# Substitutions in a nanobody designed against ribosomal protein S15

A tyrosine projecting from a helix, with leucines and lysines nearby, marked the site addressed on 30S ribosomal protein S15 from the Bacillus cereus group. Binding was never measured, and every structure and outcome here was computed.

Target sequence: MGFRNRILPHHEQEANQLLHLLNYSVKKQVLSLQVKNREEYMKWLAKGIVARKQLLDLFKSKKEYDSFIKIRKDMKTNSLFKTEE

Starting nanobody (VHH): QLQLQESGPGLVKPSETLSLTCTVSGGSLFSFDYYWSWIRQPPGKGLEWIGHIYAITWAKYNPSLENRVTISVDTSKNQFSLKLSSVTAADTAVYYCARRDDGDTDPLAFDYRGQGTLVTVSS

The predicted pose of the binder on its target:
């Protein structure tokens, strides 16, 4: 759904920066094709690939954190139910 | 016209922190087209890349120095800074700040460079 829902709060600035870099790299690739500059095109293609990978790593960090928090809550809930049983 | 100017103390005592600032005029530090580098030249030796910062966010350092070096940005002053901790006489050098085009993969390459500032590490 939303971009921010997939990013830890302390990663938001870097995630925004990576998104800007990714968008910029696509624009540079299009311009490079228009002027038939293969070297420039390959450079921005590579930067875009790296930016995408780094952004996906930030998404993964959020998913891992959410999983960890869910596990912690489940353990606390199970402890309370043990006492009641 | 783009200009880079180093500033900071010329004399630093051993074990202390070397701190330099590069002031950039005629262009913005925020750019995806350029890397902003610190380079040094010890007396009688070649240039050594210290590190760079890219798009105010991403710093990368020479592995031989990375445990002692920090590069940071003050965007309001359009400045980037070098801190090198625990200095010894081996850190005596002329220090330069420089701009490198993103298409040039040589860390020592530049299209604009400051005049350099001598920093002496001495008791």
């Amino acid at each position: 759904m939303g971009f921010r829902n997939r990013i830890l709060p302390h990663h938001e600035q870097e995630a925004n920066q990576l998104l800007h870099l990714l968008n910029y790299s696509v624009k540079k690739q299009v311009l490079s094709l228009q002027v038939k500059n293969r070297e420039e095109y390959m450079k921005w293609l590579a930067k875009g690939i790296v930016a995408r990978k780094q952004l996906l790593d930030l998404f993964k960090s959020k998913k891992e954190y959410d999983s960890f928090i869910k596990i912690r809550k489940d353990m606390k809930t199970n402890s309370l139910f043990k006492t009641e049983e | 016209q783009l200009q880079l100017q180093e500033s900071g103390p010329g004399l630093v005592k051993p074990s202390e922190t070397l701190s330099l600032t590069c002031t950039v005029s005629g262009g913005s530090l925020f750019s995806f087209d350029y890397y902003w580098s610190w380079i040094r030249q010890p007396p009688g030796k070649g240039l050594e890349w210290i590190g760079h910062i890219y798009a105010i966010t991403w710093a990368k350092y020479n592995p031989s120095l990375e445990n002692r070096v920090t590069i940071s940005v003050d965007t309001s002053k359009n400045q980037f800074s070098l801190k090198l901790s625990s200095v010894t006489a081996a850190d005596t050098a002329v220090y330069y700040c420089a701009r490198r085009d993103d298409g040039d993969t040589d860390p020592l390459a530049f299209d604009y460079r400051g005049q350099g500032t001598l920093v002496t590490v001495s008791s």

Residues are numbered sequentially along each chain, not by an antibody scheme. In the starting model, the binder's CDR1 loop met target H20, L21, Y24 and K47. CDR2 reached target E14, Q17, L18, L21 and K47, while CDR3 lay against K43 and K47. Each mutant was made from, and compared with, the incumbent, meaning the best design so far.

1. W58->Y, in CDR2, was predicted to be severely damaging. The tryptophan had rested against target E14, Q17, L18 and L21 and hydrogen-bonded to E14. The mutant had no reliable binding pose, perhaps because tyrosine's smaller ring could not cover the same surface.

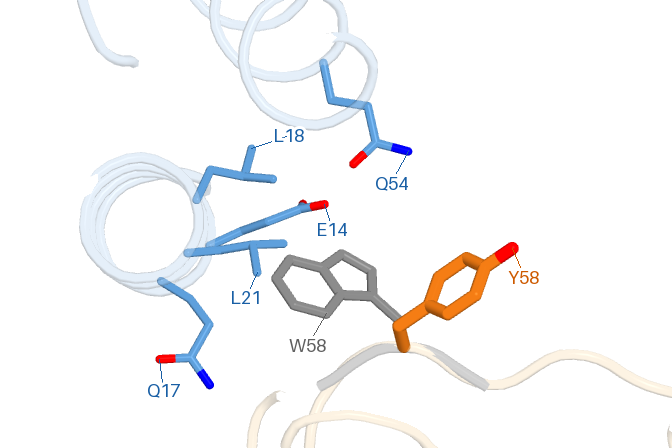
W58->Y overlaid on the earlier pose, with the old side chain gray, the new one orange and target E14, Q17, L18 and L21 blue. Only one of the repeated predictions is pictured each time, with dashes for its possible hydrogen bonds; the text follows the consensus of the predictions, so the two can differ.

2. F30->Y/D102->M was predicted to bind far more weakly. Binder F30 in CDR1 had only grazed target Q17, whereas D102 in CDR3 had formed a salt bridge with target K43. Losing that charge plausibly explained why the mutant could not be placed with confidence, although neither substitution was tested alone.

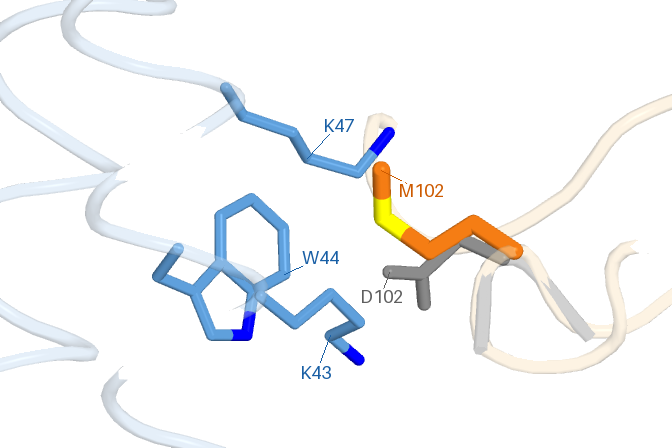
D102->M overlaid on the earlier pose near target K43, W44 and K47.

3. D33->N, in CDR1, was expected to hurt greatly. The aspartate had lain against target Y24 and hydrogen-bonded to it, and no dependable complex emerged with asparagine. Since the side chains are similar in size, the charged carboxylate probably mattered, being the stronger acceptor for a tyrosine hydroxyl.

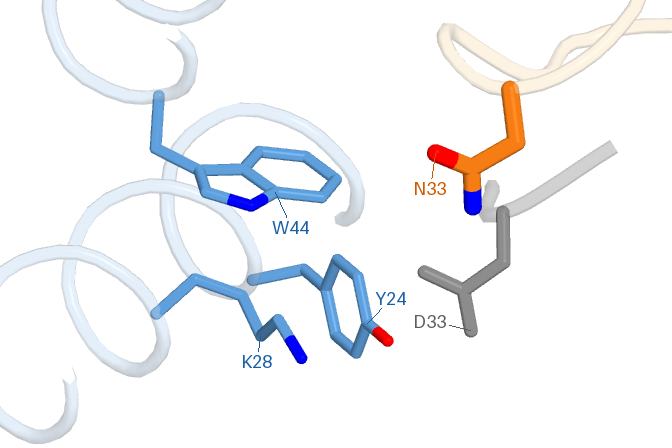
D33->N beside target Y24, K28 and W44.

4. For F32->T/W58->N, much weaker binding was predicted. Binder F32 in CDR1 had covered target H20, L21 and Y24, next to the patch under binder W58. Small polar residues presumably buried too little of this helix, and the mutant's position was uncertain.

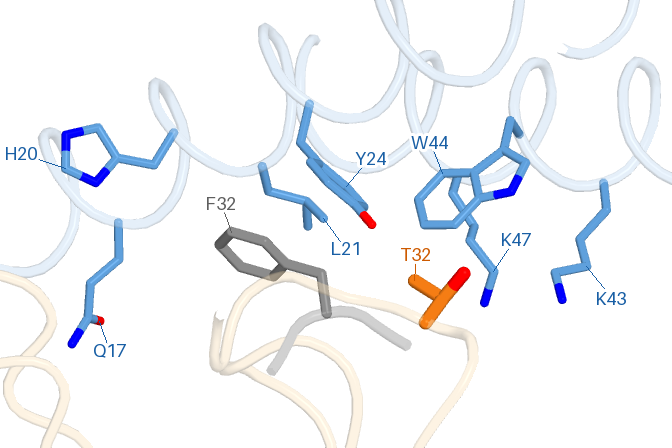
F32->T among target H20, L21, Y24 and W44.

5. W58->H was predicted to be highly damaging. Histidine can donate a hydrogen bond, as tryptophan can to target E14, yet it gave no convincing pose. Together with mutant 1, this suggested that the large nonpolar surface of the indole was important.

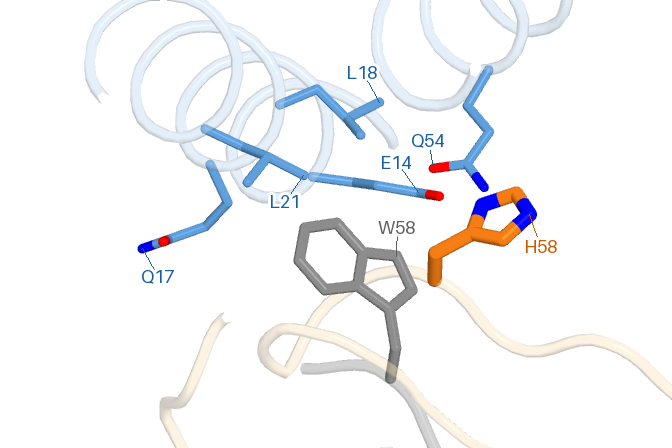
W58->H near target E14, Q17, L18 and L21.

6. The CDR1 pair D33->M/Y35->W was expected to hurt badly. It removed the groups that had hydrogen-bonded to target Y24 and K47, respectively, and left the interface unresolved. Lost polar contacts or added bulk could have been responsible.

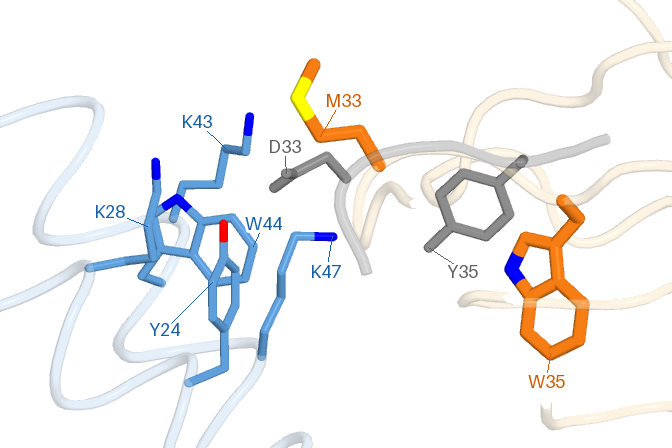
D33->M/Y35->W with target Y24, W44 and K47.

7. In CDR3, D102->S/G103->H was predicted to weaken binding sharply. Serine could not reproduce the salt bridge to target K43, and histidine replaced a flexible glycine that had only brushed that lysine. Either change might have accounted for the lack of a trustworthy pose.

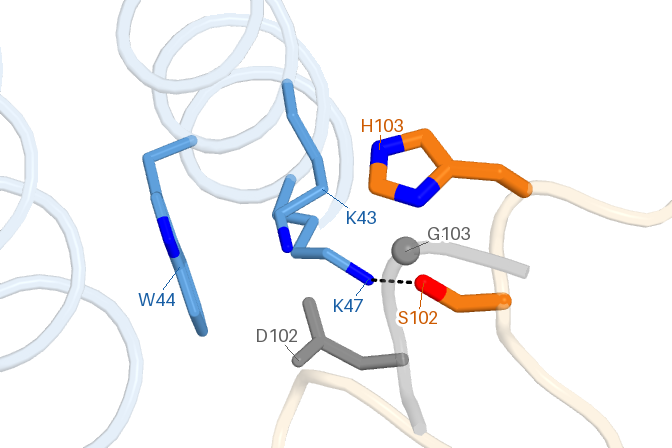
D102->S/G103->H facing target K43, W44 and K47.

8. F32->V was predicted to be very damaging. Valine is hydrophobic, but was probably too short to span target H20, L21 and Y24 as the phenyl ring had. The model did not settle on a binding mode.

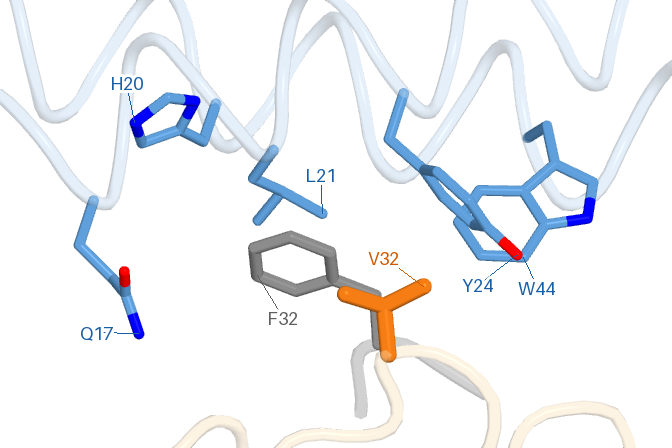
F32->V overlaid on the earlier pose beside target H20, L21 and Y24.

9. A large loss of affinity was predicted for F32->I/Y35->T. Shorter, branched side chains replaced the ring lying on target H20, L21 and Y24 and the tyrosine reaching target K47. No clear pose resulted, possibly because both lacked the necessary reach.

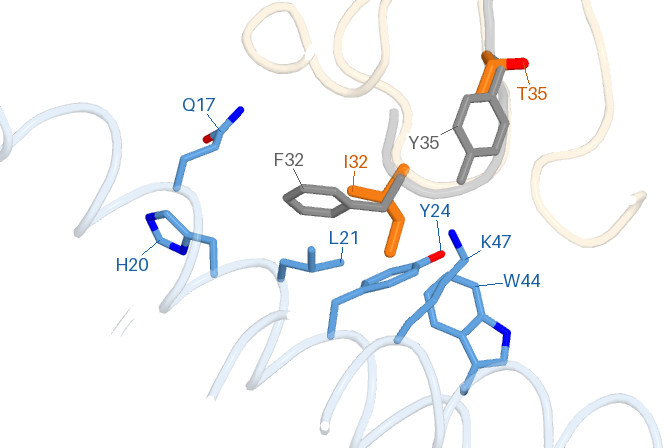
F32->I/Y35->T overlaid on the earlier pose with target H20, L21, Y24 and K47.

10. F30->K was predicted to be advantageous, and this mutant replaced the starting design as the incumbent. Phenylalanine had scarcely reached target Q17, and lysine made no persistent target contact. The contacts therefore did not explain the gain, though lysine generally suits an exposed position better.

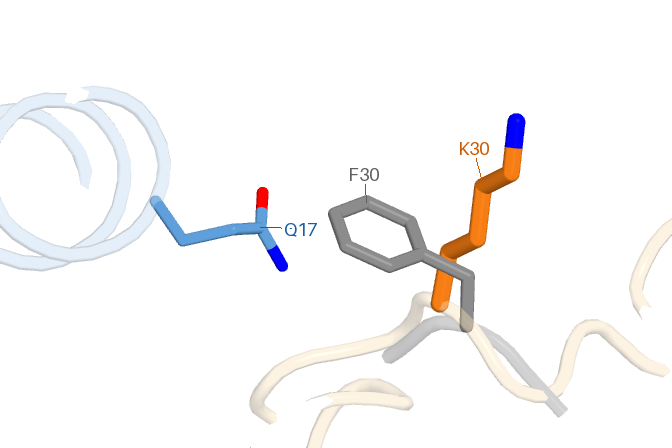
F30->K near target Q17.

11. F32->L/Y54->W was predicted to bind much more weakly than the new incumbent. Leucine removed the flat ring against target H20, L21 and Y24, while tryptophan in CDR2 removed the hydroxyl available to target K47. With no reliable complex and neither change tested singly, their effects could not be separated.

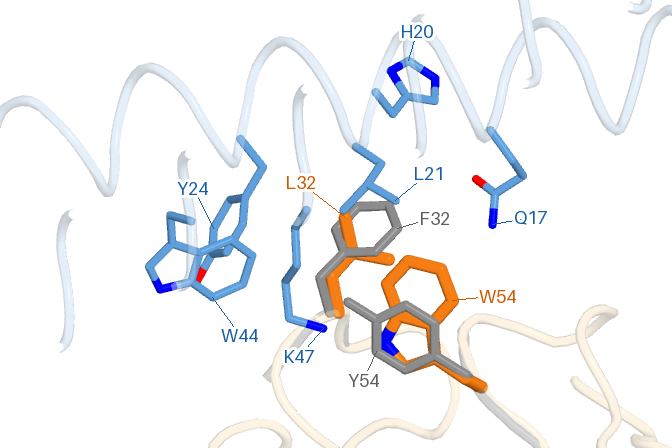
F32->L/Y54->W overlaid on the earlier pose near target H20, L21, Y24 and K47.

12. D33->N/D102->I was expected to hurt severely. Both carboxylates, which had engaged target Y24 and K43 respectively, were gone, and the pose was doubtful. D33->N alone had been very damaging in mutant 3, so this said little about isoleucine.

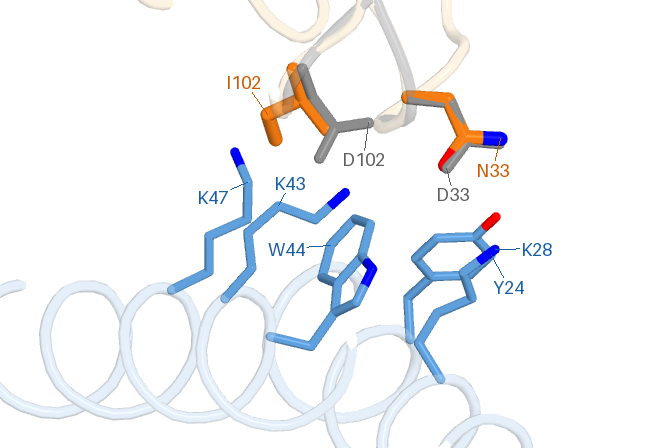
D33->N/D102->I overlaid on the earlier pose beside target Y24, K28, K43 and K47.

13. Far weaker binding was predicted for F32->L/I56->P. Binder I56 in CDR2 had made only glancing contact with target Q17, but proline could have distorted the loop. Losing the F32 ring from target H20, L21 and Y24 was another likely cause, since no mutant lacking it, including this one, was placed convincingly.

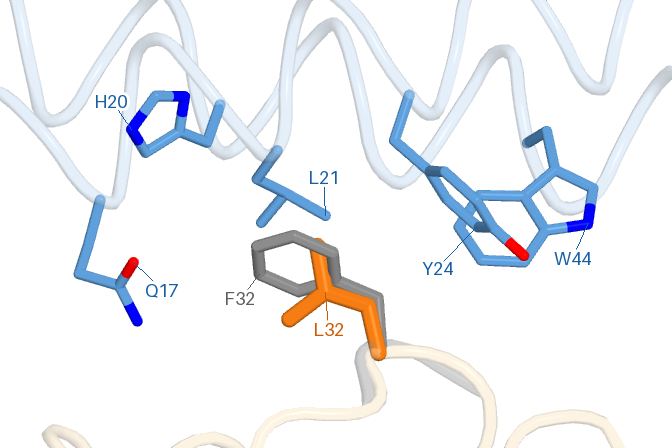
F32->L overlaid on the earlier pose against target H20, L21 and Y24.

14. Y54->F/I56->T was predicted to be tolerated, with little net change, and the incumbent stayed. Binder residue 54 gave up its hydrogen bond to target K47 and leaned on target L21, which may have compensated. Threonine, like isoleucine, only skimmed target Q17.

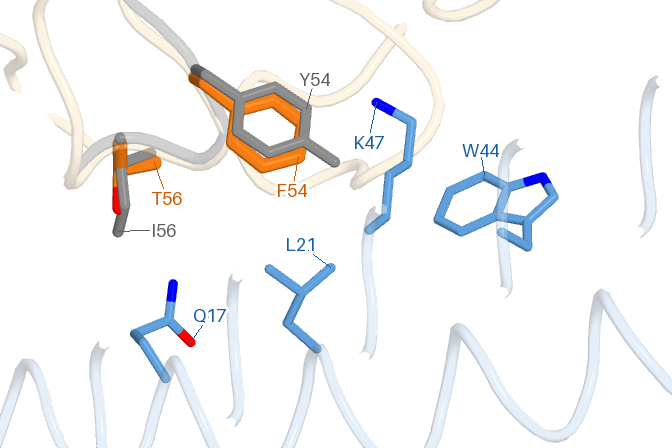
Y54->F/I56->T with target Q17, L21, W44 and K47.

15. D33->E/I56->T was predicted to bind more tightly and became the incumbent. The longer glutamate kept the hydrogen bond and packing with target Y24, reached W44 and formed a salt bridge with K28, although it approached the target's like-charged E40. Binder T56 remained marginal at target Q17, making glutamate the likelier contributor, but its effect was not isolated.

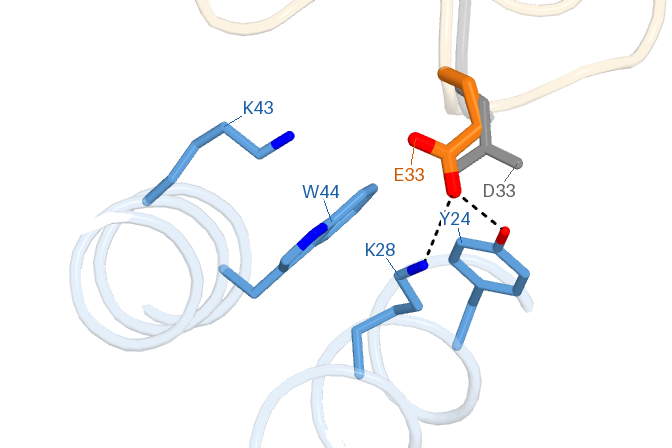
D33->E beside target Y24, K28, K43 and W44.

16. E33->D/T57->I was expected to help greatly, and both substitutions were kept. Aspartate retained the hydrogen bond to target Y24, giving up glutamate's packing and K28 salt bridge but also its closeness to E40. In CDR2, isoleucine exchanged threonine's hydrogen bond to target Q17 for packing against Q17 and L18. Elsewhere, binder K30 and F32 came to rest on Q17, with K30 adding a backbone hydrogen bond, while binder W58 left target E14 and Q17. Because D33 merely restored an earlier residue, a better nonpolar fit at position 57 was a reasonable inference, though T57->I was never tested alone.

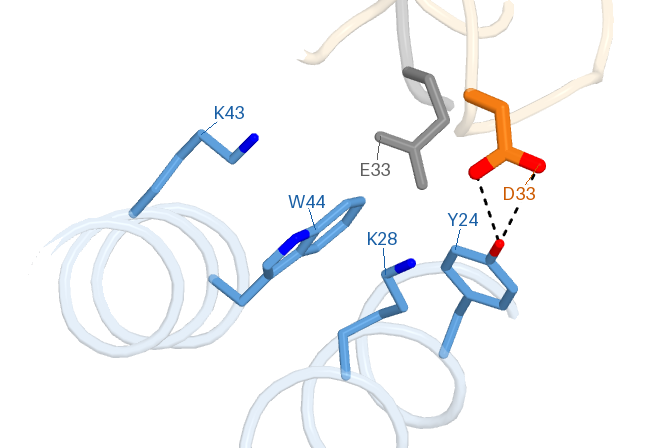
E33->D beside target Y24, K28, K43 and W44.

Mutant 16 was the best design overall. It carried F30->K/I56->T/T57->I relative to the start and was predicted to bind far more tightly, with a confidently modelled interface.

Final sequence: QLQLQESGPGLVKPSETLSLTCTVSGGSLKSFDYYWSWIRQPPGKGLEWIGHIYATIWAKYNPSLENRVTISVDTSKNQFSLKLSSVTAADTAVYYCARRDDGDTDPLAFDYRGQGTLVTVSS

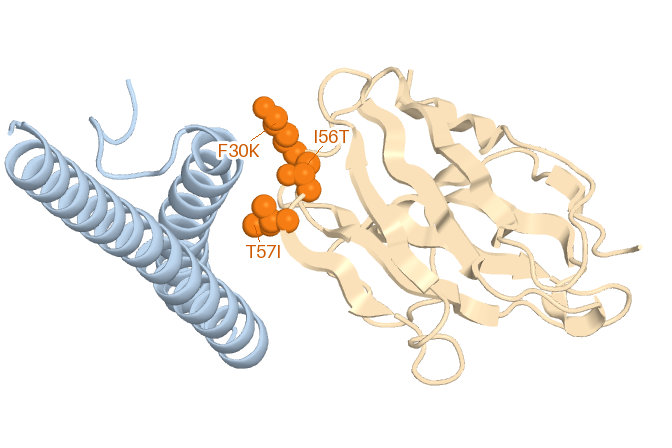
The final complex, with the target pale blue, the binder pale orange and side chains differing from the start as orange spheres.

The predictions favored large aromatic residues at binder positions 32 and 58. In the final model, F32 covered target Q17, H20, L21 and Y24, while W58 lay against target L21, K47, V50, A51 and Q54 and hydrogen-bonded to Q54. Around them, the preferred binder offered an acid at position 33 for target Y24 and an aspartate at 102, which paired with target K43 and K47 despite nearby E40. Binder Y35 and Y54 hydrogen-bonded to K47, although the Y54 hydroxyl appeared dispensable.

Near target Q17 and L18, the predictions favored lysine at binder position 30 and, less certainly, nonpolar isoleucine at 57. Binder K30 and A55 made backbone hydrogen bonds to Q17, and position 56 accepted isoleucine or threonine. The clearest things to avoid were shrinking F32 or W58 and neutralizing D33. Replacing Y35, D102 or G103, or introducing tryptophan at 54 or proline at 56, was also disfavored, but only on the evidence of paired substitutions.